The target is a HEAT repeat domain-containing protein from Pseudomonadota.

Target sequence: MYNKFDTCISDFSHESEPGDYWYDCAILESTKILKQFDNNDWDLLLKQLNSKPVFWQKRLVECLDDLHNPYELEIILDLINTDDDDLFITCVDSLRFLNLSSLDNLKKDWLLSKIETLLGKASPPVKRILEGLIVKIN

Starting minibinder: QEEPSRQLEKAYRYYAERALAGIEAIMAEIEKSSDPEEKQRLMQQIEAVLDKFEDKREVVLEFHKRLQQ

None of these binders was made or tested, and every structure and effect on binding is a computed prediction.

The first trial combined p.Ala11Arg with p.Arg13Met, and it seemed to leave the predicted affinity lower. In the binder's first helix, Ala11 had rested against the target's Tyr23, while Arg13 had formed a salt bridge with target Asp93 and lain along Pro125 and Ile129. Methionine could supply the greasy stem of an arginine but not its charge, and the new arginine may have been awkward beside Tyr23. The variant could not be placed reliably, so either might have been responsible.

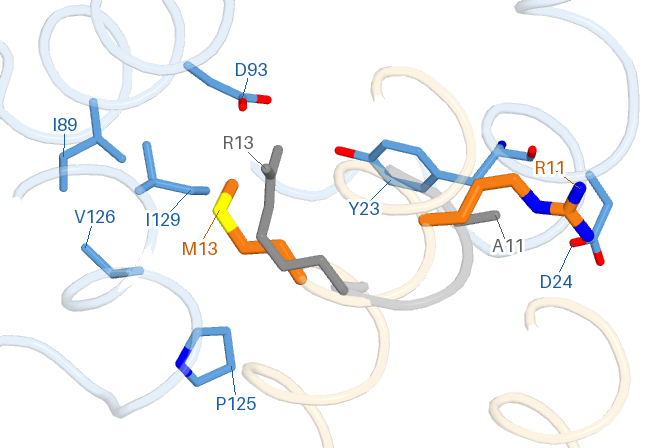
Binder p.Arg13Met and p.Ala11Arg near target Tyr23, Asp93, Pro125 and Ile129, with old side chains in gray, new ones in orange and target residues in blue. Each close-up shows one of several predicted models, with close polar atoms joined by dashes; a bond that most other predictions lack is treated as absent in the text.

Trial 2 paired p.Arg13Gln with p.His64Phe, and in a word, the prediction was worse. Neutral glutamine could not form the salt bridge to target Asp93. In the binder's second helix, His64 had touched target Leu28 and hydrogen-bonded to the backbone of Tyr23, a bond unavailable to phenylalanine. Both mutations thus removed polar chemistry, though the uncertain model could not tell me which mattered.

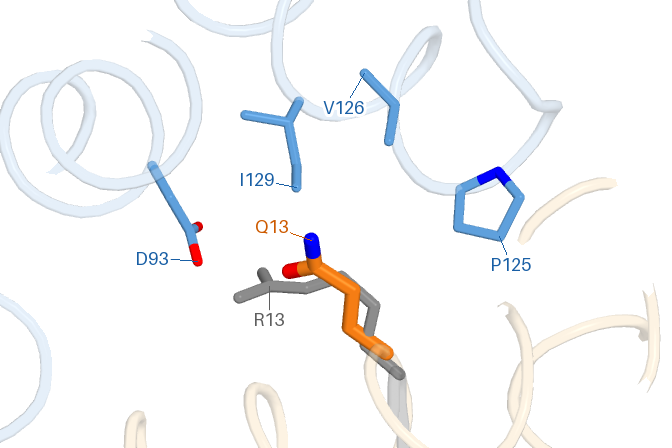
Binder p.Arg13Gln with target Asp93, Pro125, Val126 and Ile129.

For the next mutant, p.Arg6Tyr, computed binding was diminished. Arg6, near the start of the first helix, had leaned on the target's Asp65 and Phe97, made salt bridges with Asp65 and Asp93, and hydrogen-bonded to the Asp93 backbone. No dependable pose emerged for tyrosine. I inferred that this acidic patch preferred a flexible cation, even with the target's own Arg96 close by.

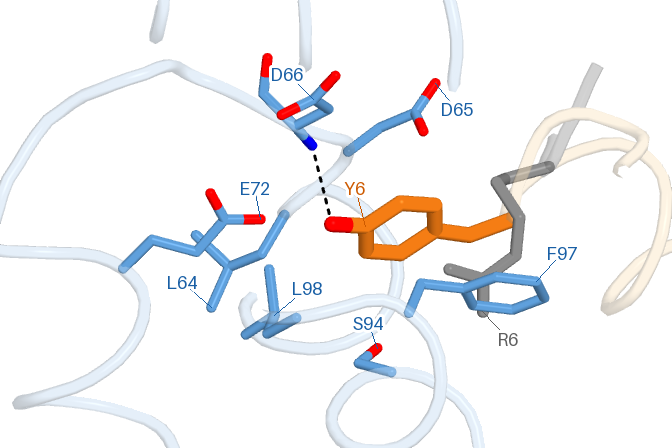
Binder p.Arg6Tyr among target residues including Asp65, Asp66 and Phe97.

Assuming the binder acquired p.Gln7Ile, as in trial 4, the complex was expected to be about as stable as before. Gln7 had lain against target Ile27 and Leu28 and hydrogen-bonded to Thr31 and the backbone of Glu62. Isoleucine might have made up for those bonds with hydrophobic contact, but its placement was too uncertain to say. The starting sequence remained the working design.

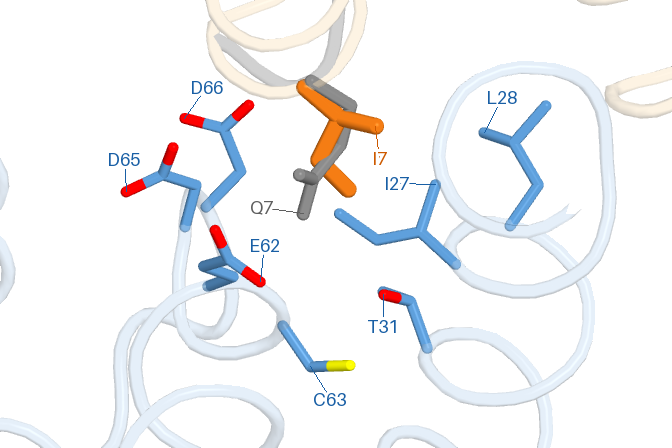
Binder p.Gln7Ile beside target Ile27, Leu28, Thr31 and Glu62.

The p.Glu17Phe change in trial 5 hurt predicted binding. Glu17, farther along the first helix, had rested on the target's Pro125. Aromatic rings often stack well on proline, yet this variant found no convincing position. Perhaps the site suited a flexible side chain with a polar tip better than a rigid ring.

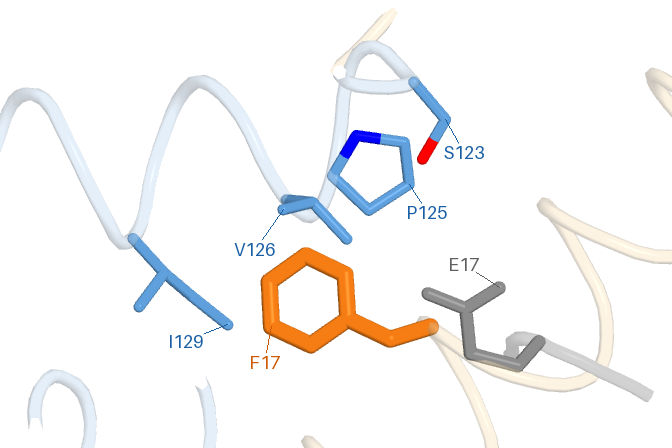
Binder p.Glu17Phe near target Ser123, Pro125, Val126 and Ile129.

Carrying p.Leu20Lys and p.Lys56Ala, the modelled complex of trial 6 appeared less stable than that of the working design. Neither Leu20 in the first helix nor Lys56 in the second had a consistent target contact at this stage, and the variant's pose was unresolved. The contacts therefore left the loss unexplained.

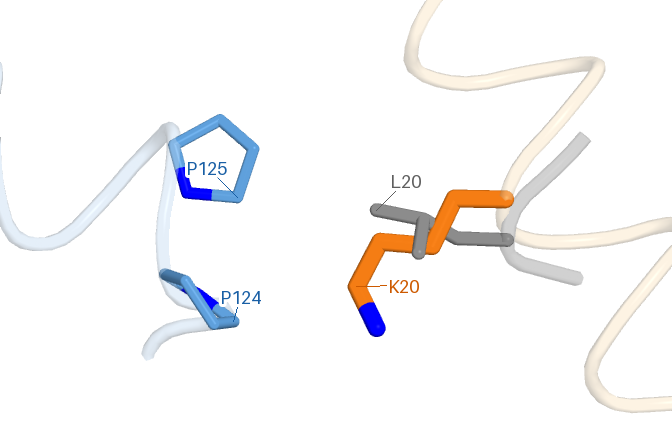
Binder p.Leu20Lys with target Pro124 and Pro125.

It seemed that p.Arg6Gln with p.Ile30Leu, in trial 7, left the computed affinity lower. Ile30, in the first helix, had no regular partner on the target, whereas a glutamine at position 6 could not keep the salt bridges to target Asp65 and Asp93. I suspected the missing charge, though paired mutations and an unreliable pose left that open.

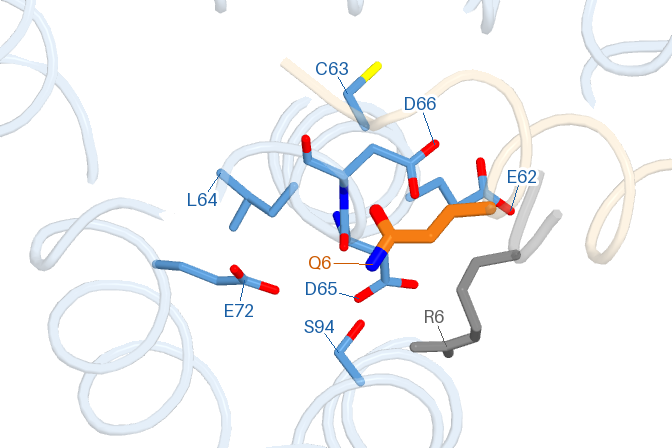
Binder p.Arg6Gln, superposed on the earlier design's pose, near target Glu62, Asp65 and Asp66.

If I had to sum up the prediction for p.Tyr14Thr, trial 8, in a word, it would be worse. From the first helix, Tyr14 had covered the target's Gly19, Asp20 and Tyr23, hydrogen-bonding to both the side chain and the backbone of Asp20. The variant was not placed with confidence, but threonine presumably lacked the reach and the broad face to do the same, despite keeping a hydroxyl.

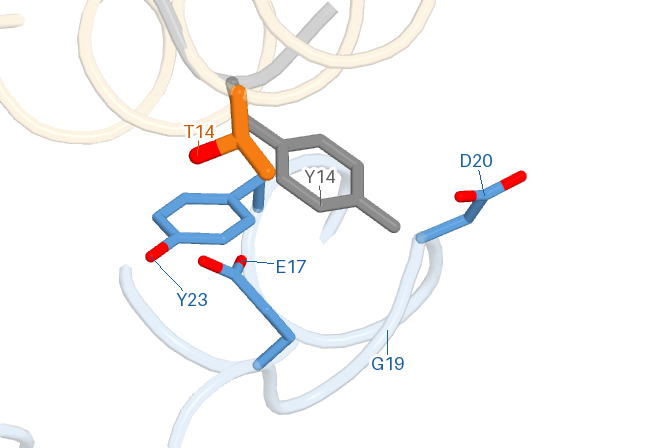
Binder p.Tyr14Thr, superposed on the earlier design's pose, with target Glu17, Gly19, Asp20 and Tyr23.

Trial 9 gave the mutant p.Ala11Ile, with predicted binding roughly preserved. Isoleucine sat against target Tyr23 as alanine had, so there was apparently room for a larger nonpolar group. Elsewhere, binder Arg6 left the target's Asp93 and Arg96, gaining a salt bridge to Glu72 and a backbone hydrogen bond to Asp66, which binder Ser5 also bonded. These exchanges brought no net benefit, and the mutation was not kept.

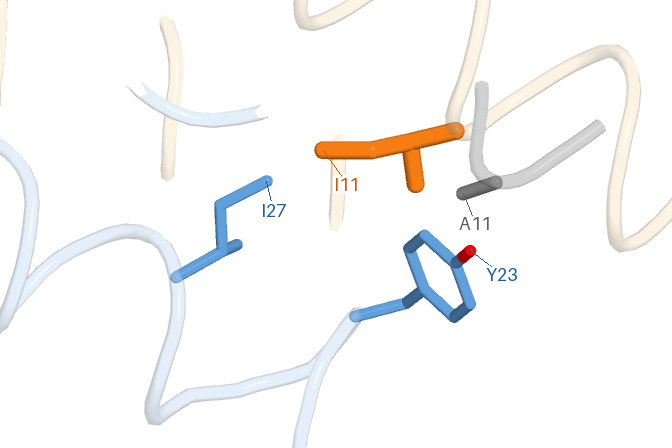
Binder p.Ala11Ile beside target Tyr23 and Ile27.

With p.Glu17Met in the binder, in trial 10, the complex was expected to be less stable. Methionine is flexible and should have been able to reach target Pro125, but the model again failed to settle. Together with the phenylalanine result, this suggested that hydrophobic contact alone was a poor substitute for the glutamate's polar end.

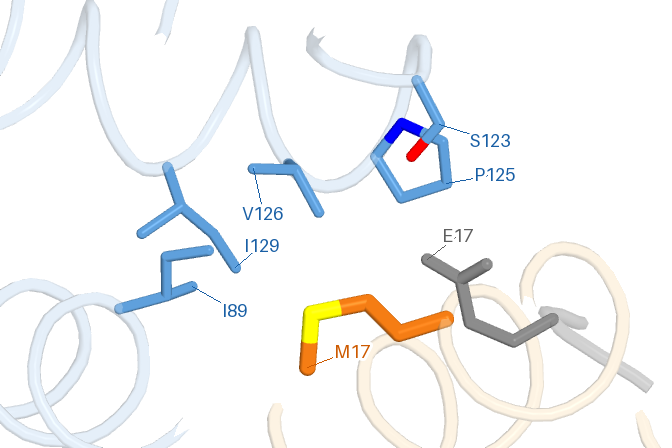
Binder p.Glu17Met near target Ser123, Pro125, Val126 and Ile129.

In trial 11, the p.Arg57Lys change helped predicted binding. This second-helix position kept its positive charge and made no lasting target contact with either side chain. Elsewhere, binder Lys10 gained a hydrogen bond to the backbone of target Glu62, and binder His64 came to rest on target Asp24. The benefit may have come from slightly different seating of the helices. This variant became the working design.

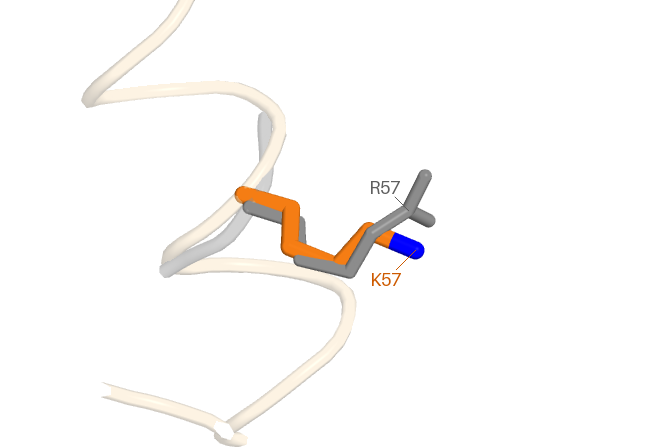
Binder p.Arg57Lys, with no target residue near enough to be drawn.

Carrying p.Ser5Thr and p.Arg18Ile as well, the computed complex in trial 12 appeared more stable than that of the working design. Position 5, in the loop before the first helix, had no steady hold on the target in either form. Arg18, within that helix, gave up its salt bridge to target Asp20, and isoleucine made no replacement contact. Binder Lys56, however, switched its salt bridge from target Asp24 to Asp20, which may have covered the loss. Neither mutation could be credited alone, and both were carried forward.

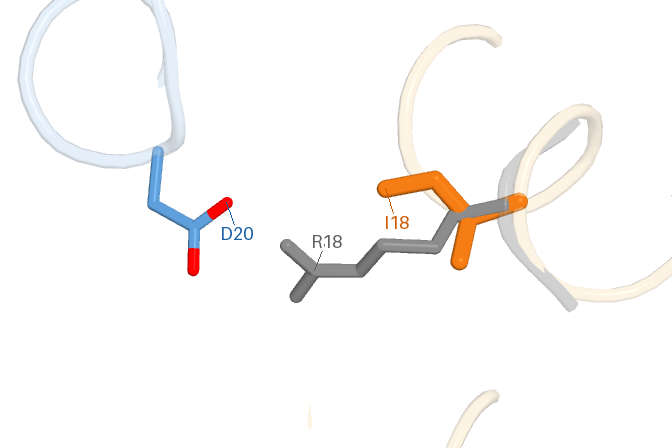
Binder p.Arg18Ile with target Asp20.

In trial 13, p.Glu17Ala with p.Leu67Tyr seemed to leave the predicted affinity much lower. By then binder Glu17 was hydrogen-bonding to target Ser123 as well as touching Pro125, and alanine could not make that bond. Leu67, at the end of the second helix, had nestled against target Cys25 and Leu28, its backbone bonded to Lys32. Tyrosine may have fitted poorly there, but I had no trustworthy pose with which to divide the blame.

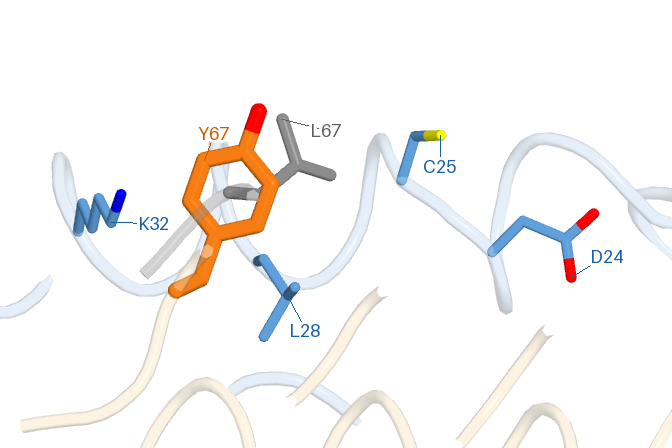
Binder p.Leu67Tyr, superposed on the earlier design's pose, with target Asp24, Cys25, Leu28 and Lys32.

Trial 14 combined p.Glu17Asp and p.Leu20Val, and the word for the prediction was worse. Aspartate kept the charge but lost the bond to target Ser123 and only grazed Pro125. Leu20 had also been resting on Pro125 in the working design, and valine did not. Binder Arg13 came away from Pro125 and Ile129 too, while binder Phe63 gained contact with target Cys25. Shortening both side chains had apparently loosened this edge of the interface.

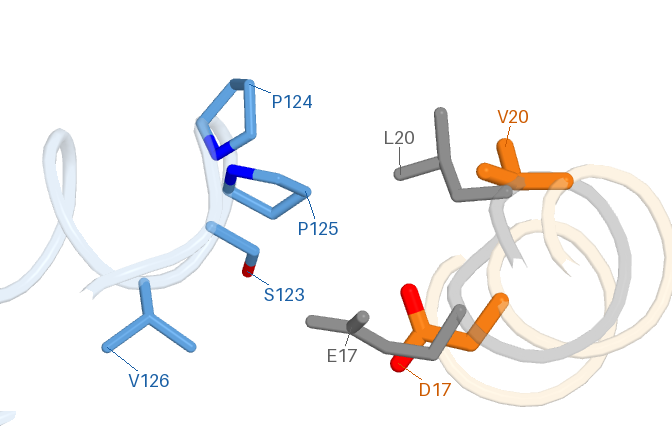
Binder p.Glu17Asp and p.Leu20Val beside target Ser123, Pro124, Pro125 and Val126.

For the double mutant of trial 15, p.Gln7His with p.His64Phe, computed binding was greatly diminished. Histidine might have sat badly in Gln7's place between target Ile27, Leu28, Thr31 and Glu62. Phenylalanine could not keep His64's hydrogen bonds, which now reached the backbones of both target Tyr23 and Asp24. The pose was doubtful, and although p.His64Phe had now featured in two losses, it had not been tried alone.

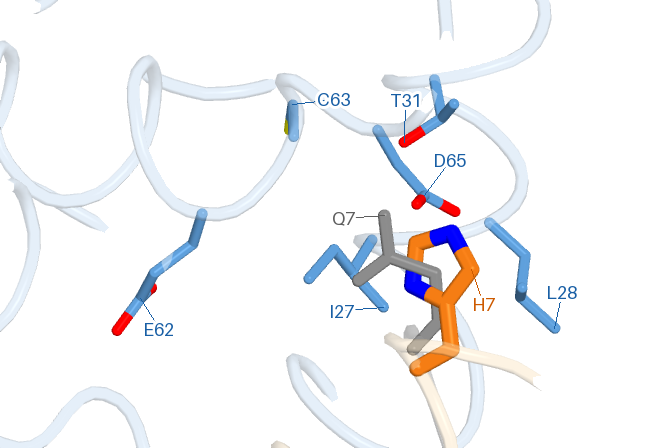
Binder p.Gln7His among target Ile27, Leu28, Thr31 and Glu62.

Assuming the binder acquired only p.Arg6Gln, as in trial 16, the complex was predicted to be far less stable. In the working design at this point, Arg6 lay against target Asp65 and Phe97 without a persistent salt bridge, and the variant could not be positioned reliably. Glutamine was thus damaging by itself. As with tyrosine, I inferred that the site wanted arginine's length and its charge near the target's acids.

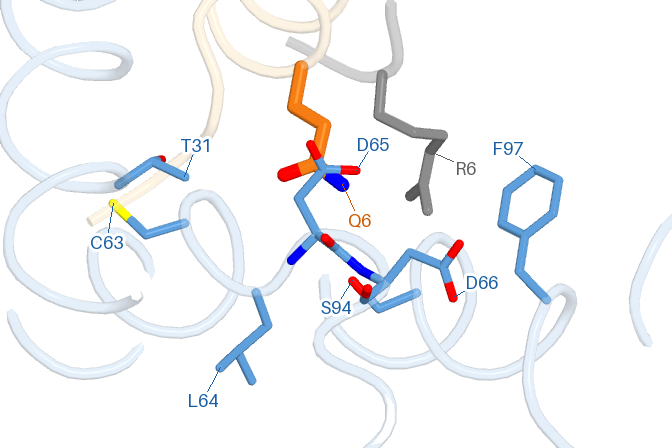
Binder p.Arg6Gln, superposed on the earlier design's pose, near target Asp65, Asp66 and Phe97.

The combined p.Gln7Pro and p.Glu62Gln change in trial 17 helped predicted binding. Proline kept contact with target Leu28 but gave up Ile27 and the hydrogen bonds to Thr31 and the Glu62 backbone, while binder Arg6 moved close to the like-charged target Arg96. The binder's own residue 62, in the second helix, had no regular target contact before or after. These contacts did not explain the gain. Proline is often comfortable in a helix's first turn, and shedding a negative charge might have suited this acidic target, but the two effects were not separated. Both mutations joined the working design.

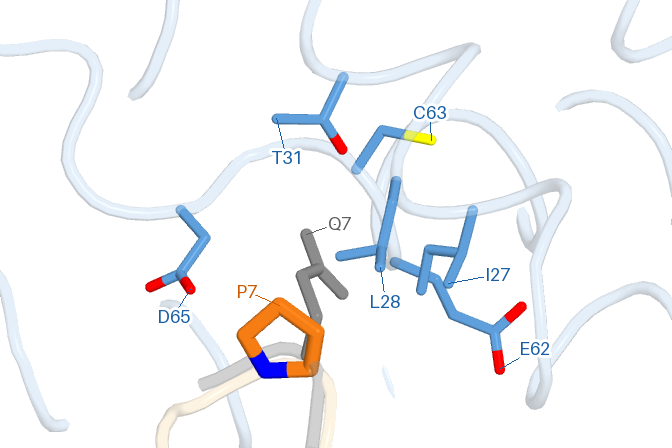
Binder p.Gln7Pro with target Ile27, Leu28, Thr31 and Glu62.

Carrying p.Glu24Ala, the modelled complex in trial 18 appeared more stable than that of the working design. Neither side chain at this first-helix position engaged the target consistently, so the contacts offered no explanation. Alanine favors helices, and the mutation removed another negative charge, either of which could have contributed. It was kept.

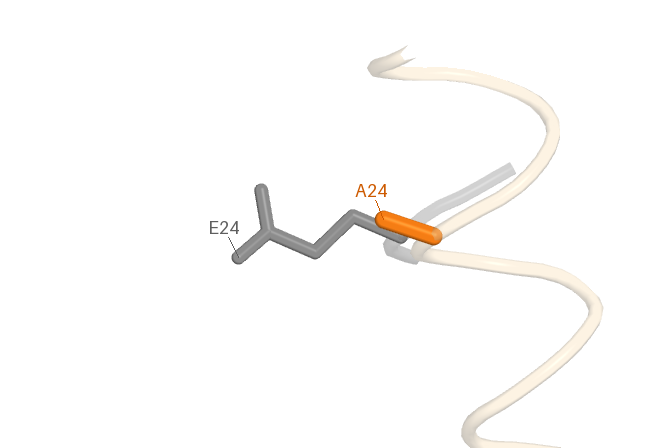
Binder p.Glu24Ala, with no target residue close enough to be shown.

It seemed that p.Glu9Arg with p.Leu61Ala, in trial 19, left the predicted affinity far lower. Glu9, in the first helix, had formed a salt bridge with the target's Arg96, and reversing its charge would have put another cation where binder Arg6 was already close. Leu61, in the second helix, had no stable target contact but may have supported the binder's fold. With no credible pose, either mutation could have been at fault.

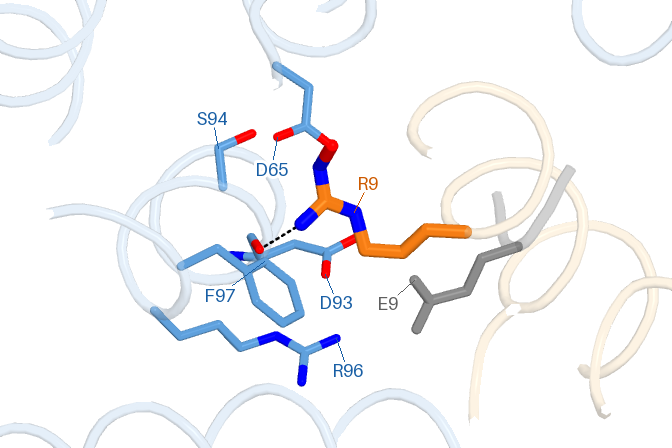
Binder p.Glu9Arg near target Asp65, Asp93, Arg96 and Phe97.

The best design was therefore that of trial 18, carrying p.Ser5Thr, p.Gln7Pro, p.Arg18Ile, p.Glu24Ala, p.Arg57Lys and p.Glu62Gln. It was predicted to bind far better than the starting sequence, and its interface was modelled with confidence.

Final sequence: QEEPTRPLEKAYRYYAEIALAGIAAIMAEIEKSSDPEEKQRLMQQIEAVLDKFEDKKEVVLQFHKRLQQ

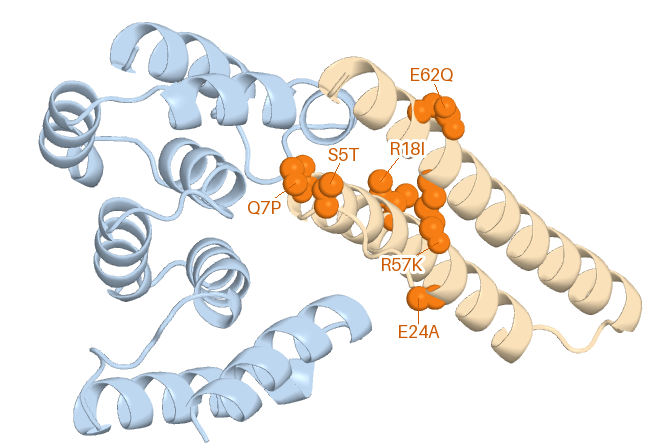
The whole final complex, with the target in pale blue, the binder in pale orange and side chains that differ from the start as orange spheres.

The predictions favored a binder whose first helix met the target's acids with long, basic side chains: Arg6 against Asp65, Asp93 and Phe97, Lys10 against Glu62 and Asp65, and Arg13 against Asp93. Binder Glu9 complemented the target's Arg96. They also favored a tyrosine at binder position 14, across target Gly19, Asp20 and Tyr23, and a full-length glutamate at 17, reaching Ser123 and sharing Pro125 with binder Arg13 and Leu20. Binder position 11 accepted alanine or isoleucine against target Tyr23, and position 7 could do without its hydrogen bonds.

Around the target's Asp20, Asp24, Cys25 and Leu28, the favored model combined polar contacts from binder Tyr15, Lys56 and His64 with packing from Val60, Phe63, Leu67 and Gln68, although none of these was tested alone.

The clearest things to avoid, on these predictions, were replacing the binder's Arg6 with a neutral residue, shrinking Tyr14 and making Glu17 hydrophobic. Neutralizing Arg13, reversing Glu9, shortening Glu17 and Leu20, or putting phenylalanine at 64 or tyrosine at 67 also fared badly, but only alongside other mutations. The computed gains came from leaving the central contacts intact and changing residues at the rim of the interface or away from it.